The starting design was an 81-residue helical minibinder, set against a response regulator from Rhodocytophaga by its first helix, its third helix and its N-terminal loop.

Target sequence: MERIRQLLIIDDDLASRRLMVEAAKELFVHTKIITYPNALDALSYITTYCIPTLDNPHVFCPELILLDVNLPVIDGYEFLSELHSIEGLQHNNTSILLVSSLPYEKEKRKVALFPVLGYLEKPVTLENLRFALKNILPE

Starting binder sequence: PDDEPRSPRQALALLPILLRVAERQQERFAGSGDEEAKRAIARLIEEIRAEYARVRRNGSNREAYVAGIRAARWRLLRYNL

Predicted starting complex, target first:
Amino acid sequence: MERIRQLLIIDDDLASRRLMVEAAKELFVHTKIITYPNALDALSYITTYCIPTLDNPHVFCPELILLDVNLPVIDGYEFLSELHSIEGLQHNNTSILLVSSLPYEKEKRKVALFPVLGYLEKPVTLENLRFALKNILPE
Amino acid sequence: PDDEPRSPRQALALLPILLRVAERQQERFAGSGDEEAKRAIARLIEEIRAEYARVRRNGSNREAYVAGIRAARWRLLRYNL
Repeated sequence: MERIRQLLIIDDDLASRRLMVEAAKELFVHTKIITYPNALDALSYITTYCIPTLDNPHVFCPELILLDVNLPVIDGYEFLSELHSIEGLQHNNTSILLVSSLPYEKEKRKVALFPVLGYLEKPVTLENLRFALKNILPE
Repeated sequence: PDDEPRSPRQALALLPILLRVAERQQERFAGSGDEEAKRAIARLIEEIRAEYARVRRNGSNREAYVAGIRAARWRLLRYNL
């Protein structure tokens, strides 16, 4: 899969974050995997590298974000709202996969407000991640 | 990695986000008796607004707005403001 150069993982739980990194490494051999424990740091990264400037017109943006819903300070839904509000953000094929310990049925109304690939209930495994990403994986 | 804004345009993208987060925290504490938190949040909001205005009119340099953004992020993350 040559379309994904960057994968961003946002999860405040170290164990969950490590499980996602391990699963992603199996699926994406040549992809840079970047992790953040909170949404503010992730938004700072995105505003730094995904908004072109006169001196640096080339953007370097994640094509896929694995996004925990339950985050401190800014939750996953607030992150999506802020992400979509950024002026000057270069259009790209950034896909969002939500991850949560909460059942989808409890969250489905909130999830419907955003264009996401899907919603994975924790724990994230190779198999459920592969299935959730089937439409963007080459096989 | 250096996740700090490298230009005024990037700072102007991030500062409104920090402001909305701070304003949401202000609402959370509005009904509380925690006067220290209320005062800290109000001061943070004023500082973010002032920095945004300075950057927008080219009255701030990179060193200044990076320092302001770093401080705001740290206060929001460390104290859950």

The binder's loop ran along the target helix bearing Ser44, Tyr45, Thr48 and Tyr49. In helix 1, Leu14 rested on target Ser44 and Ile17 on target Glu82 and Ile86, while Arg20 and Arg24 formed salt bridges with target Glu82 and Glu78. In helix 3, Arg73 paired with target Asp41, and Leu76 and Leu77 covered target Leu40. All structures here were computed, and every binding outcome is a prediction drawn from them rather than a measurement.

## Round 1: L14D and L76I

When L14D and L76I were applied, contact with the target was predicted to weaken. Binder Leu14 had rested on target Ser44, but Asp14 only grazed Thr47. Ile76 gave up the leucine's contact with target Leu40 and just brushed Val73. Lost packing at either site could explain the decline, and the starting design was retained.

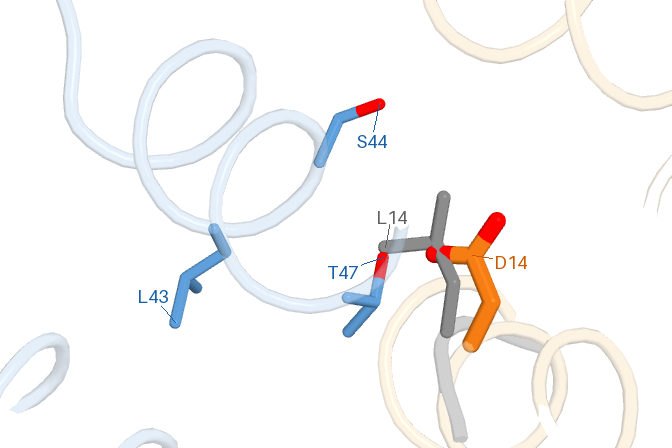
L14D, with the old side chain in gray, the new one in orange, and target Leu43, Ser44 and Thr47 in blue. Each close-up shows one of several predicted models, with close polar atoms joined by dashes; some don't hold up in repeat predictions, and the text doesn't count them.

## Round 2: R6K and R73K

According to the structural model, R6K with R73K increased binding. Binder Lys6 still lay against target Thr48 and Tyr49, though without the arginine's hydrogen bond to Tyr49. Lys73 preserved the salt bridge to target Asp41 and the hydrogen bond to Ser44, and added packing against Leu40. Binder Asn80 also met target Pro72 and Val73. This round could not divide the credit between the mutations, and both were carried forward.

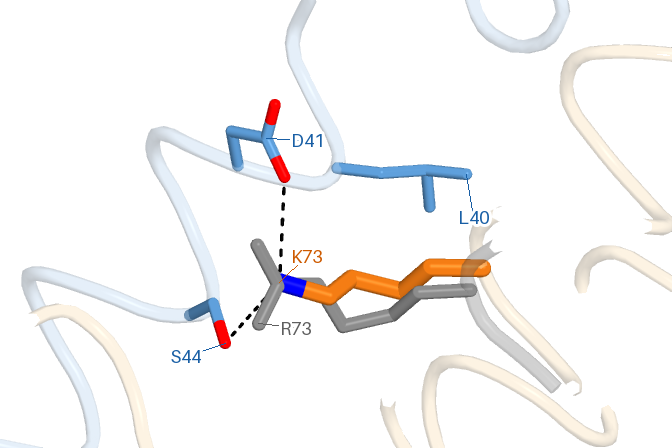
R73K beside target Leu40, Asp41 and Ser44.

## Round 3: L14M and L76Y

L14M and L76Y were predicted to leave the binder holding the target far less tightly than the best design so far. Met14 reached beyond target Ser44 to Leu43 and Thr47, while Tyr76 lay on target Val73 instead of Leu40. Binder Gln10 gained hydrogen bonds, but Asp2 and Glu4 lost their backbone bonds to the target. As in round 1, leaving Leu40 was a plausible cost, though position 14 had again changed too. Neither mutation was kept.

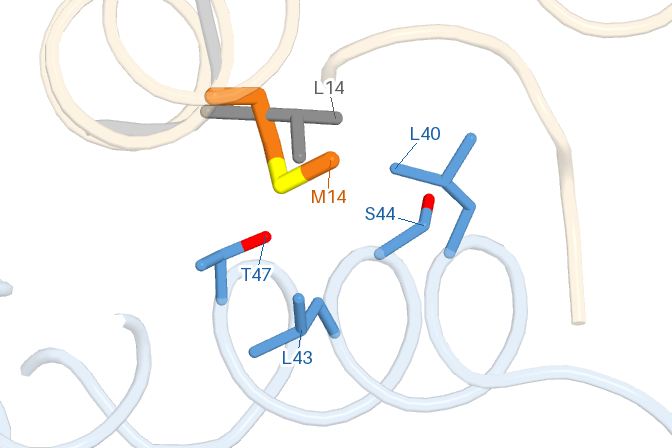
L14M among target Leu40, Leu43, Ser44 and Thr47.

## Round 4: E4S

Following E4S, the modelled complex showed improved binding. Ser4 made the same hydrogen bond to target Thr48 as Glu4, through its backbone. The difference appeared at the binder's tip, where Pro1 settled against target Ile34 and Tyr45. A small, neutral side chain may have let this acidic loop lie more comfortably on the target. E4S joined the best design so far.

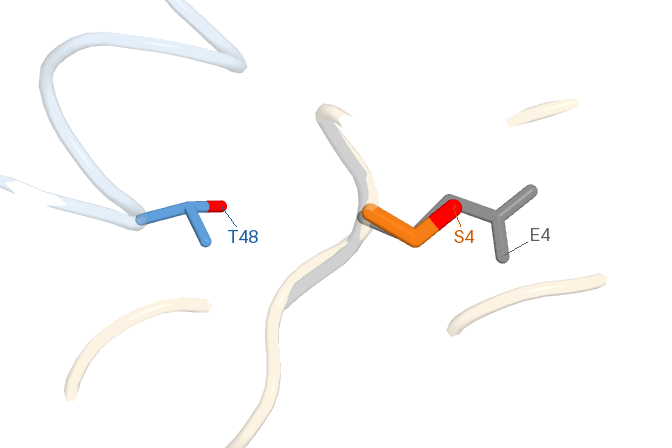
E4S next to target Thr48.

## Round 5: P5F

With P5F in place, contact with the target was expected to weaken sharply. Binder Pro5 had only skimmed target Thr48, and Phe5 found no lasting partner. Binder Leu14 gained target Leu43, but Pro1 left target Ile34 and Tyr45, and Asp2 lost its backbone bond to target Tyr49. Proline restricts backbone rotation, so its role may have been to shape the loop. Pro5 stayed.

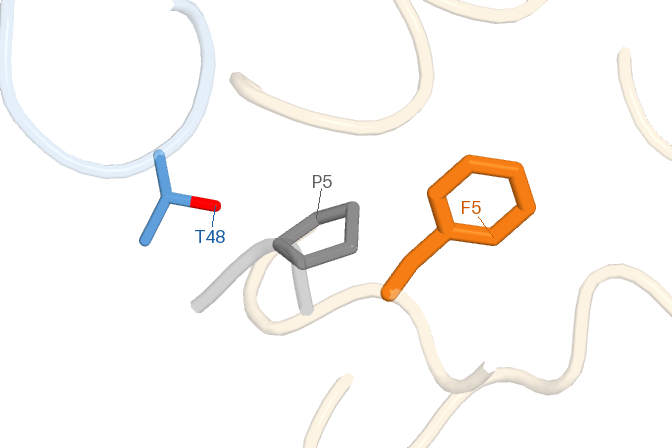
P5F near target Thr48.

## Round 6: L76S

The model indicated that L76S greatly decreased binding. Binder Leu76 had packed against target Leu40, and the serine variant could not be placed reliably on the target, so its contacts are unknown. A small polar side chain presumably could not replace the hydrophobic fit of leucine against leucine. The mutation was discarded.

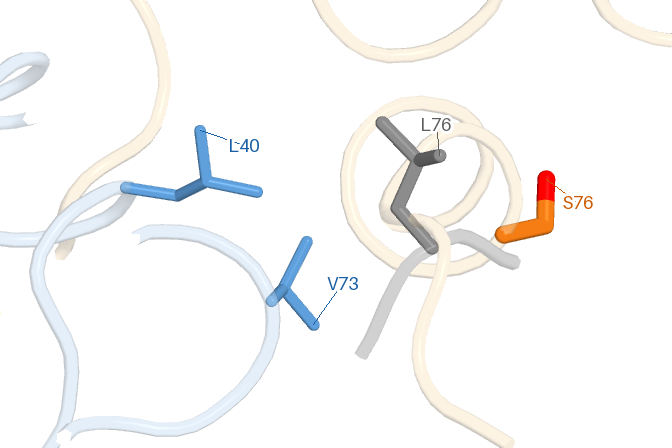
L76S, with the variant laid onto the earlier design's pose, near target Leu40 and Val73.

## Round 7: D3H

By prediction, D3H left the binder holding the target about as tightly. In the best design so far, Asp3 lay against target Tyr36, Ser44 and Tyr45, close to the like charge of Asp41. His3 kept that packing and the backbone bond to target Thr48, and also leaned on Asp41. The contacts do not explain why removing the repulsion brought no clear gain. D3H was not adopted.

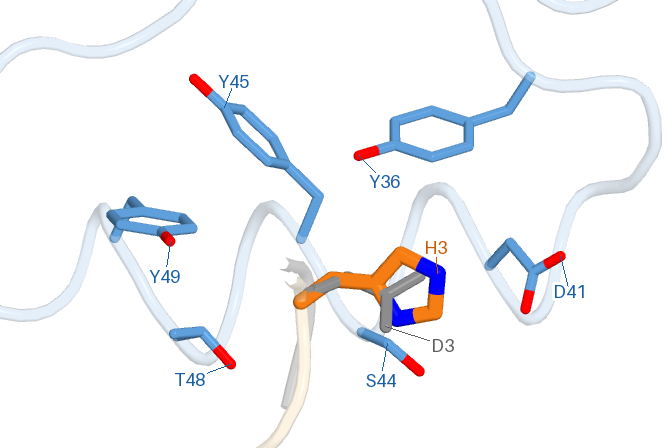
D3H among target Tyr36, Asp41, Ser44, Tyr45 and Thr48.

## Round 8: N58D

After N58D, the complex showed essentially unchanged computed binding. This binder loop position made no sustained contact with the target as either asparagine or aspartate, so the added charge probably had little to act on. Asn58 was retained.

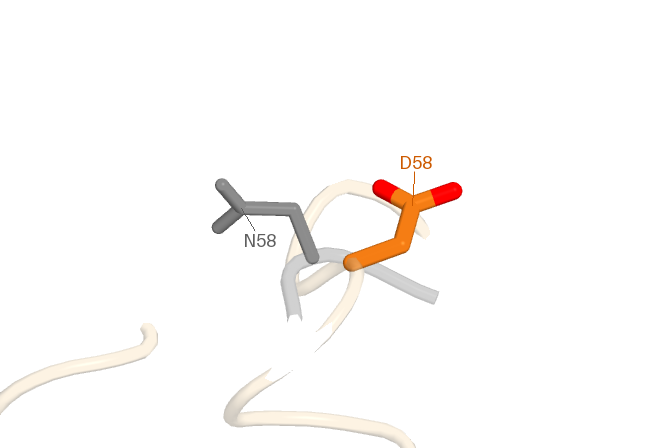
N58D, with no target residue close enough to be drawn.

## Round 9: Q10Y

When Q10Y was introduced, the predicted hold on the target weakened. In helix 1, Gln10 had touched target Thr47 and Thr48 and hydrogen-bonded to the Thr48 backbone. Tyr10 extended the packing to target Ser44 but lost that bond. Binder Leu14 picked up target Leu43, while Pro1's packing and Asp2's backbone bond disappeared. The extra surface apparently did not repay the loss of a well-placed amide and the loosened loop, and Gln10 stayed.

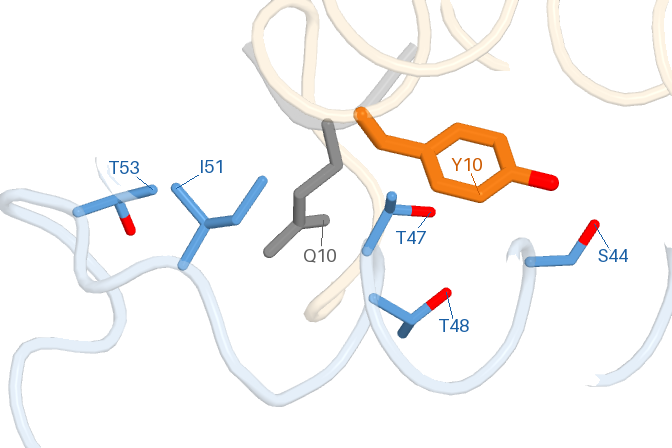
Q10Y beside target Ser44, Thr47 and Thr48.

## Round 10: A13E

According to the model, A13E left binding largely unaffected. Ala13, in helix 1, sat on target Thr47, and the longer Glu13 reached Ile51 as well. Its carboxylate formed no salt bridge, which may be why it fitted without helping. The mutation was not carried forward.

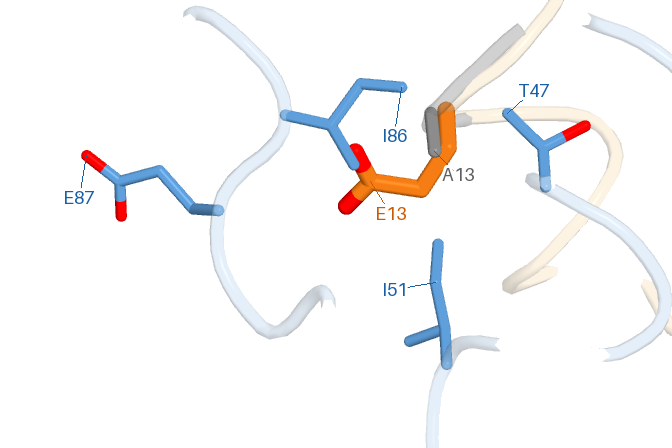
A13E near target Thr47, Ile51, Ile86 and Glu87.

## Round 11: I17N

I17N was expected to leave the binder attached far less tightly. Binder Ile17 had nestled against target Glu82 and Ile86, whereas the asparagine variant gave no trustworthy bound arrangement. The two side chains are of broadly similar size, which suggests that losing hydrophobic character mattered. Ile17 was kept.

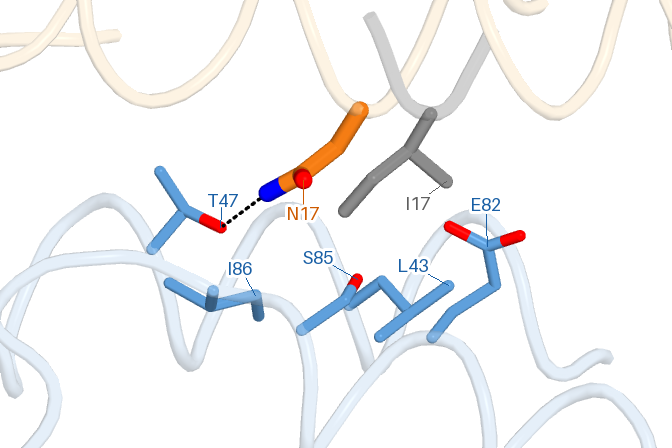
I17N among target Leu43, Thr47, Glu82, Ser85 and Ile86.

## Round 12: P5E

Following P5E, the modelled complex showed severely impaired binding. Glu5, like Pro5, hardly met target Thr48. Binder Asp2 gained a hydrogen bond to target Tyr36, and Lys6 gained bonds to target Ser44 and Thr47, but Pro1's packing and Asp2's backbone bond to target Tyr49 were lost. The very different phenylalanine had caused the same losses, supporting the idea that proline set the loop's path. P5E was dropped.

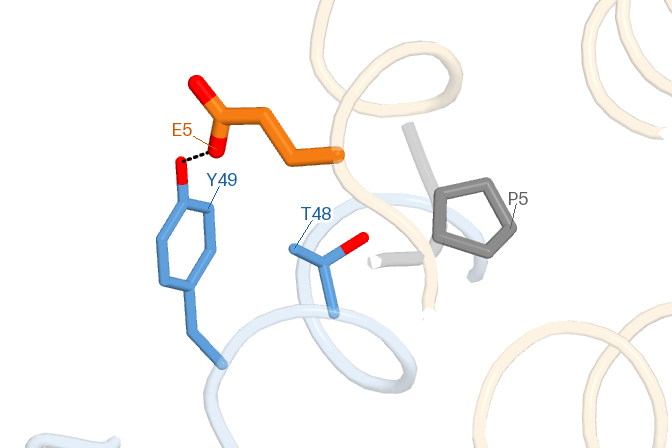
P5E, with the old binder laid onto the new pose, near target Thr48 and Tyr49.

## Round 13: K73R

Once K73R restored the original arginine, contact with the target was predicted to weaken. Both side chains touched target Leu40, paired with Asp41 and hydrogen-bonded to Ser44. Arginine even added packing on Ser44, and binder Gln10 gained a bond to the backbone of target Ile51, so the contacts do not account for the decline. The reversal did suggest that R73K had contributed in round 2, and Lys73 remained.

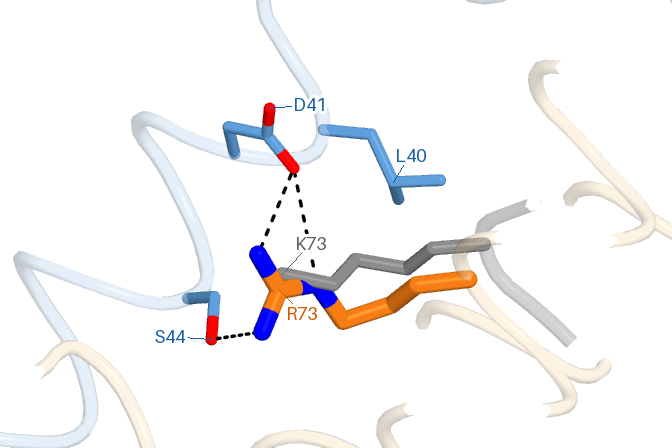
K73R beside target Leu40, Asp41 and Ser44.

## Round 14: I17F

In the structural model, I17F decreased binding by a wide margin. Phe17 kept the isoleucine's contact with target Glu82 but exchanged Ile86 for Leu40, Leu43 and Ile74. Binder Ala13 came off target Thr47, and Arg20 lost its hydrogen bond to target Ser85. The bulky ring may have displaced helix 1, so hydrophobicity alone seemed insufficient here. Ile17 again stayed.

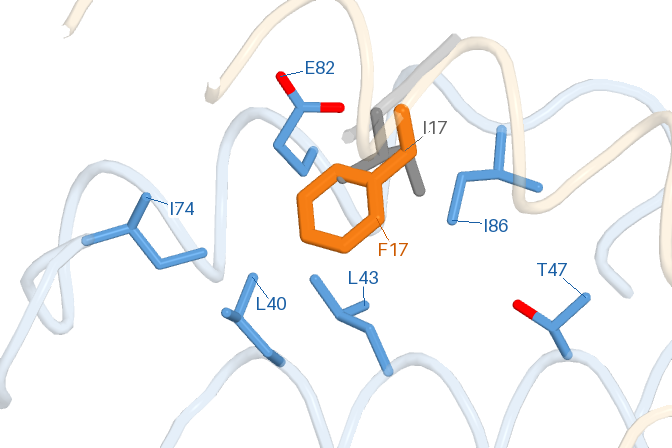
I17F among target Leu40, Leu43, Ile74, Glu82 and Ile86.

## Round 15: K73S

K73S left the binder with a far looser predicted grip. Lys73 had engaged target Leu40, Asp41 and Ser44, while the short Ser73 scarcely reached Leu40. Binder Arg70 took over the salt bridge and hydrogen bond, and Asp3 bonded to target Tyr36 and no longer lay close to Asp41, but Pro1 lost its packing. A positive charge supplied from another position was apparently no adequate substitute. The mutation was rejected.

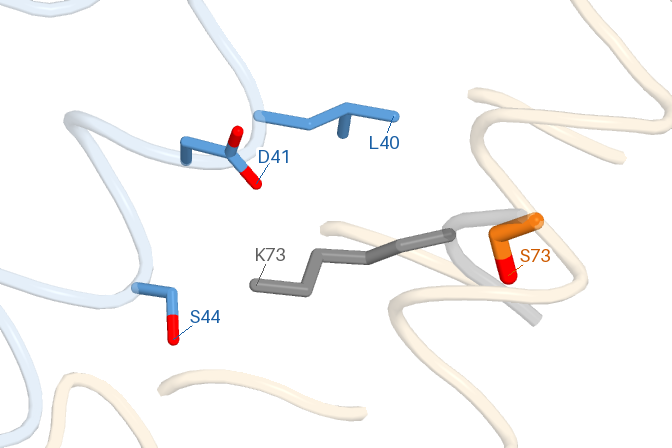
K73S near target Leu40, Asp41 and Ser44.

## Round 16: D3I

After D3I, the complex showed improved computed binding. Ile3 kept the aspartate's contacts with target Tyr36, Ser44 and Tyr45 and its backbone bond to Thr48, and it packed against Asp41 without repelling it. Binder Pro1 traded target Ile34 for Tyr49. Histidine had also removed the negative charge without a clear benefit, so the gain probably owed something to isoleucine's shape and nonpolar surface beside the tyrosines. D3I entered the best design so far.

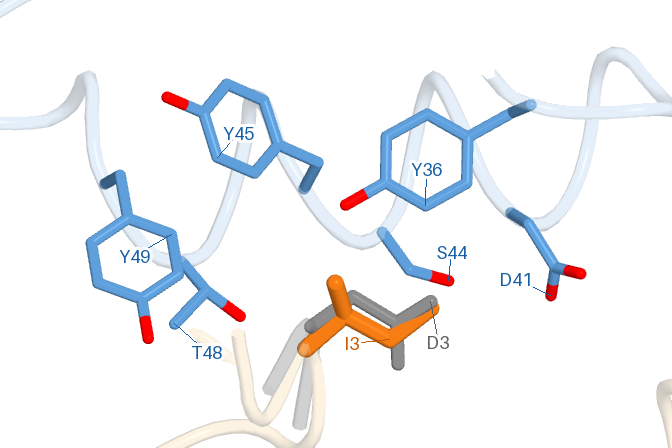
D3I among target Tyr36, Asp41, Ser44, Tyr45 and Thr48.

## Round 17: R9N

When R9N was applied, the hold on the target was expected to persist almost unchanged. Arg9, in helix 1, had hydrogen-bonded to the backbone of target Pro52, and the shorter Asn9 made no stable contact. That bond apparently added little, as is common when water can take its place. Arg9 was retained.

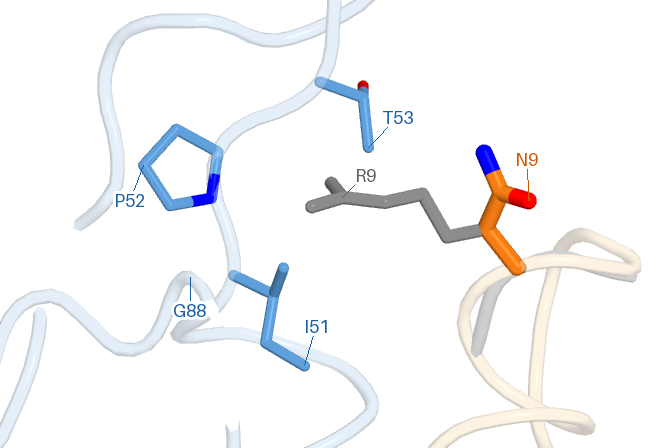
R9N near target Ile51, Pro52, Thr53 and Gly88.

## The final design

The best design overall carried D3I, E4S, R6K and R73K. It was predicted to bind far better than the starting design, and its interface was modelled with confidence.

Final binder sequence: PDISPKSPRQALALLPILLRVAERQQERFAGSGDEEAKRAIARLIEEIRAEYARVRRNGSNREAYVAGIRAAKWRLLRYNL

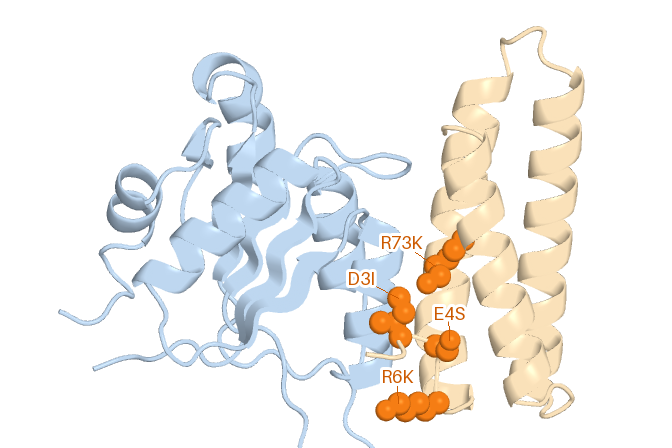
The whole final complex, with the target in pale blue, the binder in pale orange and the side chains that differ from the start as orange spheres.

## What this target wants from a binder

The predictions favor medium-sized aliphatic side chains at the heart of the interface: binder Ile17 against target Glu82 and Ile86, and Leu76 against target Leu40. A polar replacement was very costly at either position, as was an aromatic ring at 17. At binder position 73 they favor lysine, which spans target Leu40, Asp41 and Ser44, over arginine and especially serine. Binder Leu14, Val21 and Leu77 added packing, and Arg20, Arg24 and Arg28 met the acidic patch of target Glu78 and Glu82, though none of these was tested alone.

Along the target's tyrosines, the predictions favor a binder loop with nonpolar Ile3, small Ser4 and rigid Pro5, backed by the hydrogen bond from Gln10 to the backbone of target Thr48. Binder positions 9, 13 and 58 tolerated the one substitution each received. The changes to avoid are replacing Pro5, stripping hydrophobic surface from position 17 or 76, and putting large rings at 10 or 17, where broader contact came with weaker predicted binding.